# Reworking a helical minibinder against UPF0102 protein ENL23_02985

The starting design was a 63-residue, three-helix minibinder set against a helix and nearby loops of its target, the UPF0102 protein ENL23_02985 from unclassified Candidatus Bipolaricaulota.

Target sequence: MNRRERIGKEGERAACEYLHKEGYSLIERNWRCPFGEIDIIARDGDTLAFVEVKRRSRSGYGGAEGALTLHKQRRIVAAARMYLSQVESDLPVRFDLVAIEKGRLSLFKSAFELEDRCTPTL

Starting binder: MSKKELKEKNKKGMKEFAKKYAKSEEDYKLAEKLIDYFEKKGLLDSPENLVTFMLIFMLLIEQ

Computed backbone of the complex, before any changes:
């Protein structure tokens, strides 16, 4: 496991502990498919939350490594849809963010939504 | 409809959708990879998963 992966796993572990204190129940960590990944899948009451864990750089909020790009959001949503196709769940879904800055964790519920474009037709 | 026939119908629908909306050869290759993944996960025998495929494919080809 390289240094970047180890740091990522420590941040995810801290986020899980933080979410537990916030009342979430952990379902899965590091769910992957070839098209995207989800850091944490958890329940917040009757809501199924797909949680991204992001570390901020010392150079500030808007650093490229700290920003959650539209591309990244699309891959998270795609991975979530793939997950839902493989499990049966009728719970409302939400996309949350846990930001880590200098060891401090912040939770942003409903951090993004990717609006569907017009329903495609065949 | 047999399970085999349903799988082939869904697979055909996925390919037709990809043909209609792909903007590049890379998009076509993505669709093939996505269809293969659906097949490996046993997701081809449910009509709902054709819609799921469409939504995922459009998300992944959007810039």
């Amino acid at each position: 496991m390289n240094r970047r992966e180890r740091i990522g796993k420590e941040g995810e572990r801290a986020a899980c502990e933080y979410l537990h204190k916030e009342g979430y129940s952990l379902i899965e960590r590091n769910w992957r498919c070839p098209f995207g990944e989800i850091d944490i899948i958890a329940r917040d009451g009757d809501t199924l939350a797909f949680v991204e864990v992001k570390r901020r750089s010392r150079s500030g909020y808007g650093g490229a490594e700290g920003a959650l790009t539209l591309h990244k959001q699309r891959r998270i949503v795609a991975a979530a849809r793939m997950y839902l196709s493989q499990v049966e769940s009728d719970l409302p879904v939400r996309f949350d963010l846990v930001a880590i800055e200098k060891g401090r964790l912040s939770l942003f519920k409903s951090a993004f939504e990717l609006e569907d474009r017009c329903t495609p037709t065949l | 409809m047999s399970k085999k026939e349903l799988k082939e119908k869904n697979k055909k629908g996925m390919k037709e959708f990809a043909k209609k909306y792909a903007k590049s050869e890379e998009d076509y290759k993505l669709a093939e990879k996505l269809i293969d993944y659906f097949e490996k996960k046993g997701l081809l025998d449910s009509p709902e998963n054709l819609v799921t495929f469409m939504l995922i494919f459009m998300l992944l080809i959007e810039q």

Every structure and effect on binding described here was computed, not measured.

On binder helix 1, Phe17, Lys20 and Tyr21 met the target's tail, Pro120 to Leu122. Helix 2 gathered Leu30, Lys33, Leu34 and Tyr37 around target Phe35, while Phe38 and Lys41 reached target Met82 and Gln86, respectively. Helix 3 laid Leu55, Ile56, Leu59 and Leu60 along the target helix, and the backbone of the binder's last two residues hydrogen-bonded to target Arg74.

## 1. F38M

With F38M, the modelled interaction got stronger, and this variant became the running best. Methionine lay against target Met82 just as phenylalanine had, and its flexible chain may have fitted there more comfortably. Binder Tyr37 also gained a hydrogen bond to target Gln86, although binder Glu62 lost its backbone bond to target Arg74.

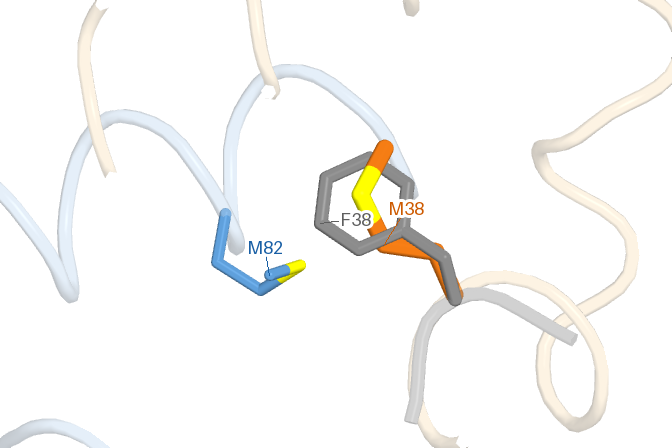
F38M beside target Met82, with the old side chain in gray, the new one in orange and the target in blue. Only one of the repeated predictions is pictured each time, with dashes for its possible hydrogen bonds; the text counts only contacts that most of the models share.

## 2. L34W/T52D

L34W/T52D was expected to reduce affinity sharply and was discarded. Binder Leu34 had rested on target Phe35, while Thr52 only grazed target Arg81 and Ser85. The variant could not be placed reliably, so its contacts are unknown. Tryptophan may have crowded Phe35, but aspartate, a poor helix former, could also have unsettled helix 3.

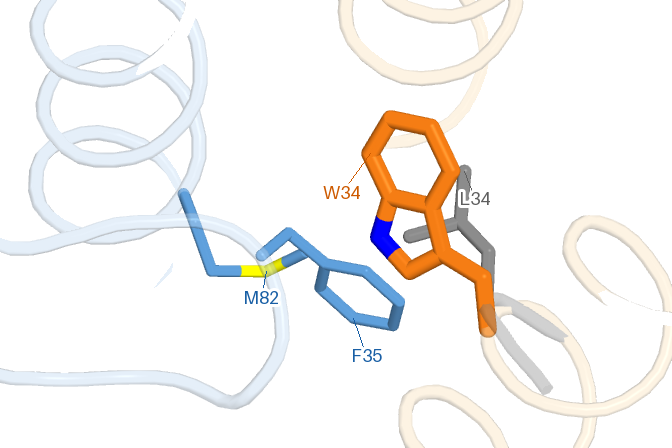
L34W laid onto the earlier design's pose, with target Phe35 and Met82.

## 3. I56W

The single substitution I56W made the modelled interaction much weaker, so isoleucine stayed. From helix 3, it had nestled against target Arg81 and Met82. No dependable binding arrangement emerged with tryptophan, suggesting that there was too little room between the helices for its large ring system.

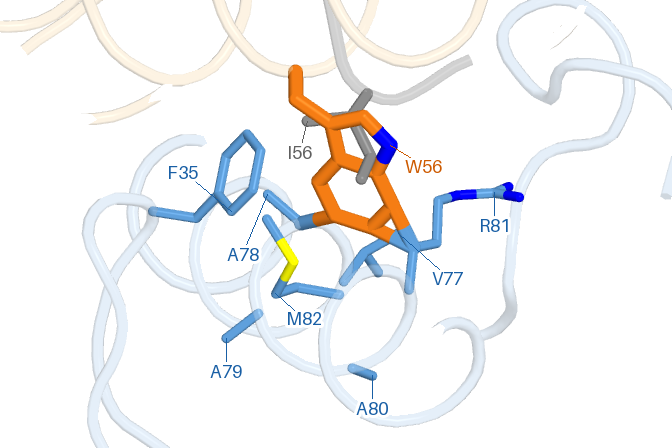
I56W with target Phe35 and the stretch from Val77 to Met82.

## 4. K41Y

Predicted affinity fell steeply with K41Y, which was not kept. Both lysine and tyrosine touched target Gln86 from helix 2, and farther away binder Leu59 lost contact with target Ala78. These small differences do not explain so large a drop.

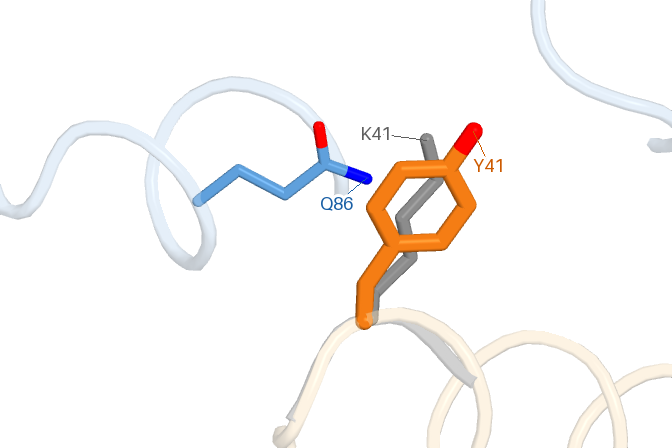
K41Y next to target Gln86.

## 5. S46N/L59I

S46N/L59I left the modelled interaction about as strong as before, and the running best stood. Binder loop position 46 had no lasting contact with either residue. At position 59, leucine had touched target Val77 and Ala78, whereas isoleucine touched Arg74 and Ala78. Binder Tyr21 and Met58 picked up contacts with the target's tail, without a net benefit.

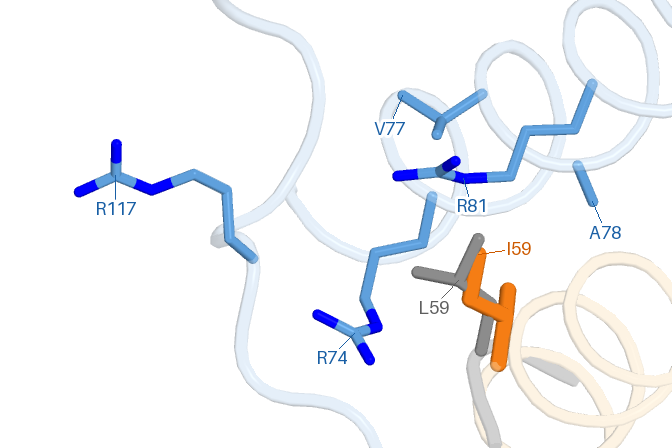
L59I among target Arg74, Val77, Ala78, Arg81 and Arg117.

## 6. Y21E/K33V/L59E

Combining Y21E/K33V/L59E weakened the modelled interaction, and none was carried forward. Binder Glu21 gave up the tyrosine's contact with target Pro120, and Val33 met target Pro34 instead of Phe35. Glu59 kept target Val77 and formed a salt bridge with Arg117, but lost Ala78. Other contacts around Phe35 and Pro120 were reshuffled. The new charge pair may not have repaid the loss of nonpolar surface.

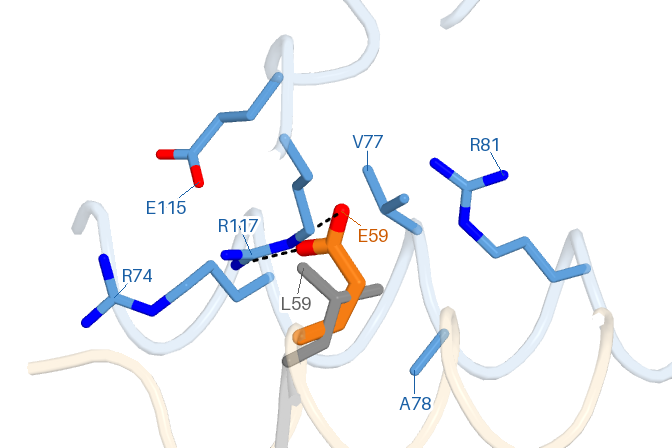
L59E with nearby target residues, including Val77, Ala78 and Arg117.

## 7. Y37S/L60F/E62Y

Y37S/L60F/E62Y brought a large loss in predicted affinity and was set aside. Binder Tyr37 had spanned target Cys33, Pro34, Phe35 and Met82 while hydrogen-bonding to Gln86. Leu60 had touched target Phe35 and Ala78, and Glu62 had formed a salt bridge with target Arg117. The variant's placement was uncertain. Removing the tyrosine ring is a plausible cause, though the other substitutions could have contributed.

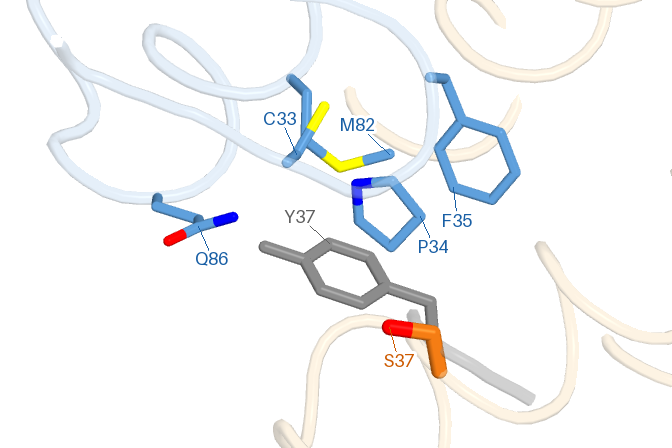
Y37S laid onto the earlier design's pose, with target Cys33, Pro34, Phe35, Met82 and Gln86.

## 8. F17N/K33Q/E62R

With F17N/K33Q/E62R, the modelled interaction became far weaker, leaving the running best unchanged. Binder Asn17 lost the hold that phenylalanine had on target Pro120 and Leu122, while Gln33 still reached target Phe35. Arg62 gave up the salt bridge to target Arg117 and brought positive charge near target Arg74. Both lost packing and repulsion probably mattered.

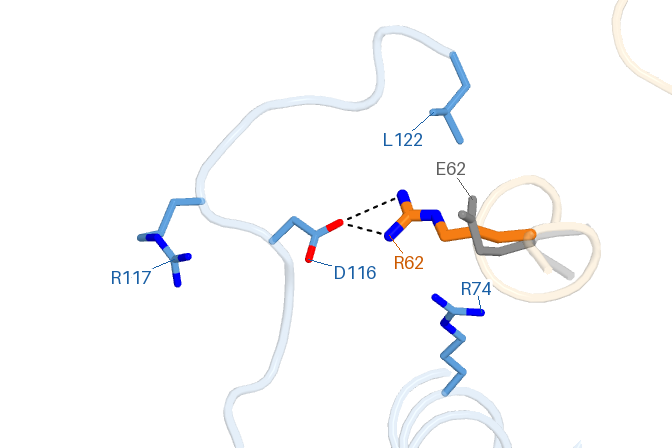
E62R with target Arg74, Asp116, Arg117 and Leu122.

## 9. Y21H/I56H/M58I

The variant Y21H/I56H/M58I was expected to reduce affinity greatly and was dropped. The binder shifted, with His56 meeting target Phe35, Arg74 and Ala78 rather than Arg81 and Met82, and hydrogen-bonding to the Arg74 backbone. Binder His21 and Phe17 came away from the target's tail, while position 58 remained uninvolved. As with tryptophan, a ring at position 56 may not have suited the original fit.

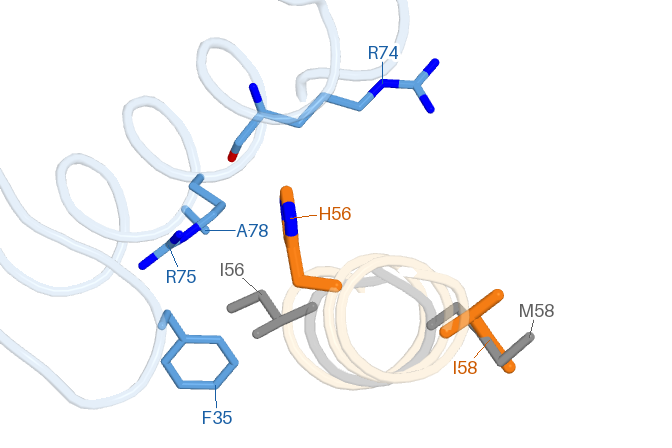
I56H/M58I, with the old binder laid onto the new pose, near target Phe35, Arg74, Arg75 and Ala78.

## 10. M54H

M54H alone lowered predicted affinity, so methionine was retained. Histidine on helix 3 still touched target Leu122, but binder Phe17 no longer did. A stiffer, more polar side chain may have disturbed the nonpolar seat that positions 17 and 54 offered the target's last residue.

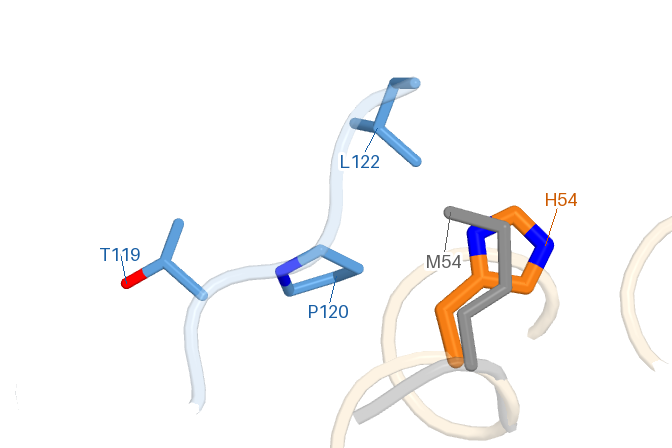
M54H beside target Thr119, Pro120 and Leu122.

## 11. M38R/K41S/L59W

M38R/K41S/L59W severely weakened the modelled interaction and went no further. The original residues had covered target Met82, Gln86, Val77 and Ala78, and no trustworthy complex was predicted for their replacements. Charge against Met82, a shorter reach toward Gln86 and extra bulk near Ala78 are all possible causes.

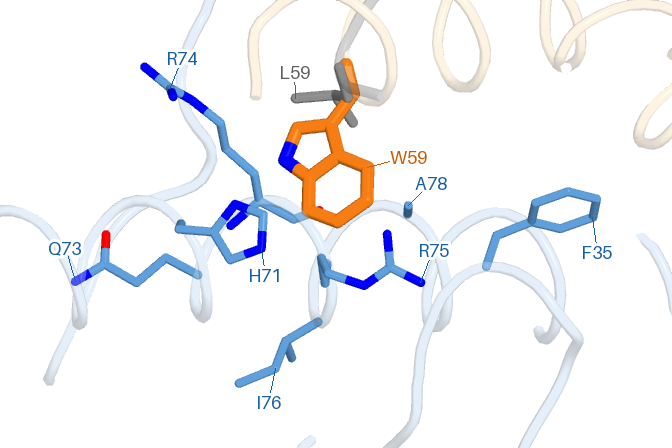
L59W laid onto the earlier design's pose, with target residues including Phe35, Arg74, Arg75 and Ala78.

## 12. L34V/Q63N

L34V/Q63N was expected to enhance affinity, and both substitutions joined F38M in the running best. The smaller Val34 kept contact with target Phe35. At the binder's end, Asn63 made a backbone hydrogen bond to target Arg74, where Gln63 had lacked a stable partner.

Binder Ile56 gained contact with target Phe35 as Leu30 and Lys33 lost it, and Leu55 replaced Tyr21 against target Pro120. The helices may have settled into a better fit, but neither substitution can be credited alone.

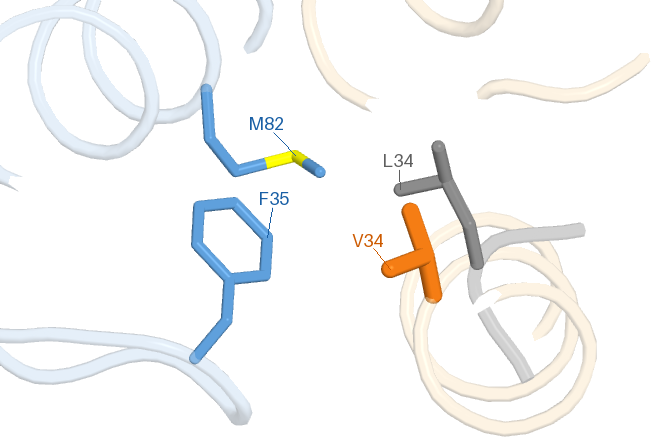
L34V with target Phe35 and Met82.

## 13. K33I/S46K/L55Q

Adding K33I/S46K/L55Q strengthened the modelled interaction and gave a new running best. Binder Ile33 sat against target Pro34, which lysine had only brushed. Gln55 lost leucine's contact with target Pro120, but stayed alongside Arg81 and added a hydrogen bond to it. Lys46 did not engage the target. Nonpolar cover for the proline and an amide partner for the arginine both make chemical sense, although their effects were not separated.

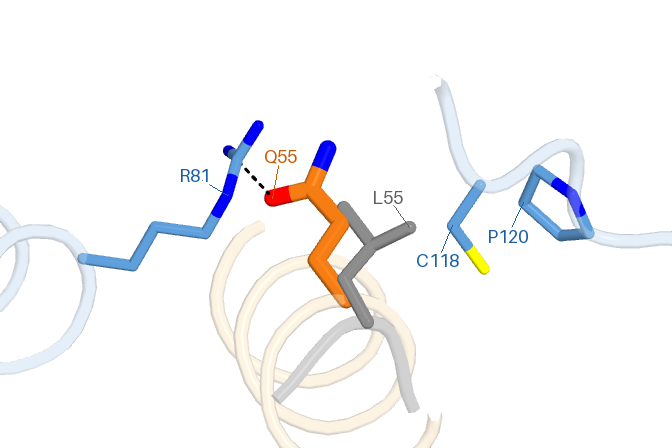
L55Q with target Arg81, Cys118 and Pro120.

## 14. M14A

Predicted affinity was essentially unchanged by M14A, which was not adopted. Neither side chain on helix 1 consistently reached the target, which probably explains the tolerance. Elsewhere, binder Gln55 gained contact with target Thr119, and Tyr21 lost its hydrogen bond to the backbone of target Thr121.

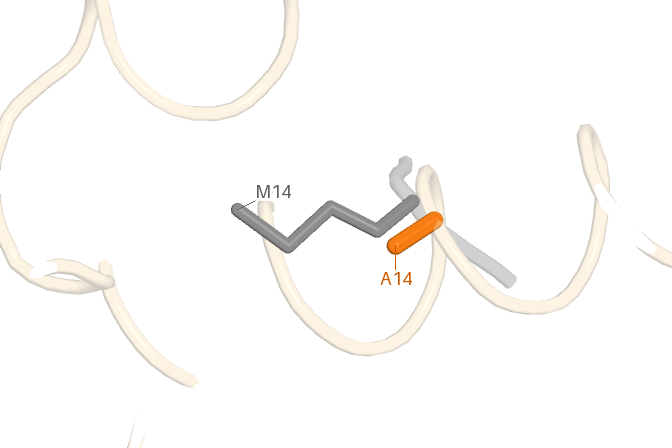
M14A, with no target residue close enough to be drawn.

## 15. T52I/L59I/E62K

For T52I/L59I/E62K, the modelled interaction got weaker, and the running best held. Binder Ile52 made fuller contact with target Ser85, but Ile59 kept only target Arg74, losing Val77 and Ala78. Lys62 exchanged a salt bridge with target Arg74 for one with Glu115, close to the positive Arg117. Since L59I had been tolerated in variant 5, the charge reversal is a reasonable, though unproven, suspect.

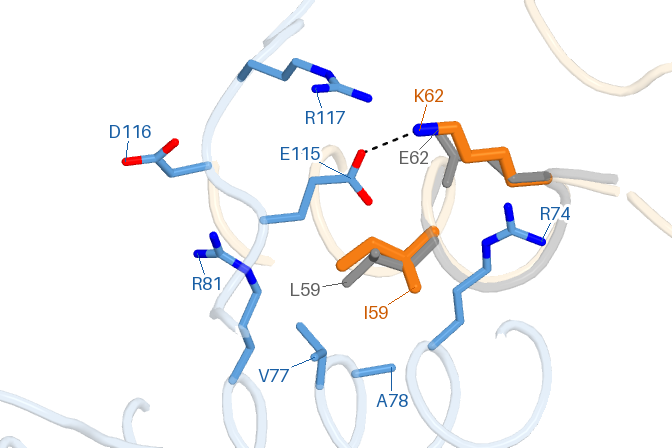
L59I/E62K with target residues including Arg74, Val77, Ala78, Glu115 and Arg117.

## 16. V51M/Q55M/M58Y

V51M/Q55M/M58Y made no appreciable difference to predicted affinity and was not taken up. Binder position 51 stayed out of the interface. Met55 lay along target Arg81 without glutamine's hydrogen bond, while Tyr58 newly reached target Thr119 and Pro120. The gain may have offset the loss, or both may have mattered little.

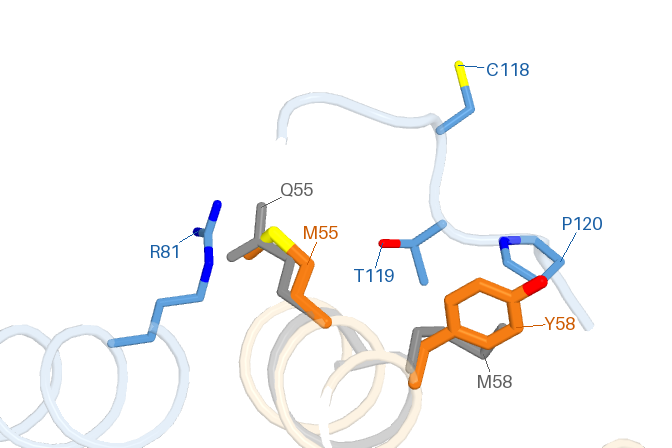
Q55M/M58Y with target Arg81, Cys118, Thr119 and Pro120.

## The overall best and what the predictions favored

Variant 13 was the overall best, carrying K33I/L34V/F38M/S46K/L55Q/Q63N. Its interface was confidently predicted, and its modelled interaction was far stronger than the starting design's.

Final binder: MSKKELKEKNKKGMKEFAKKYAKSEEDYKLAEIVIDYMEKKGLLDKPENLVTFMQIFMLLIEN

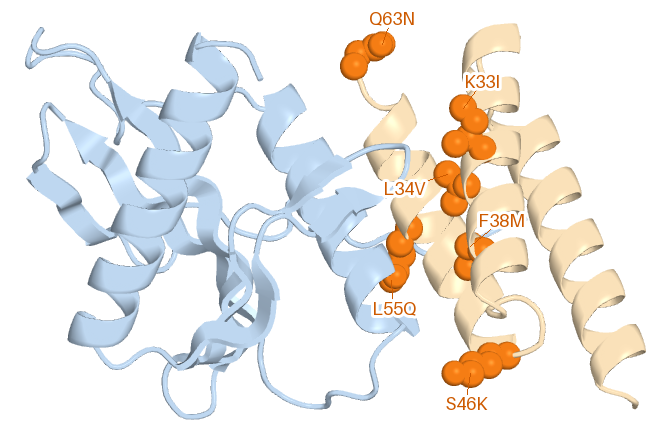
The final complex, with the target in pale blue, the binder in pale orange and side chains that differ from the start as orange spheres.

The predictions favored a nonpolar center of moderately sized side chains. Binder Ile33 and Val34 covered target Pro34 and Phe35, Met38 met target Met82, and Ile56, Leu59 and Leu60 surrounded target Ala78. The ring of binder Tyr37 linked the target's Pro34 loop to its helix, while Phe17 and Tyr21 held its tail.

Around that center, they favored polar partners for the target's polar residues: binder Lys41 by Gln86, and acidic Glu62 and the Asn63 backbone by Arg74. Binder Gln55 suited target Arg81, though methionine served comparably alongside V51M/M58Y.

The clearest things to avoid, each predicted to weaken binding alone, were tryptophan at binder position 56, tyrosine at 41 and histidine at 54. Less certainly, because the evidence came from combined substitutions, the predictions also disfavored tryptophan at 34 or 59, positive charge at 38 or 62, and replacing Phe17, Tyr21 or Tyr37 with smaller polar residues.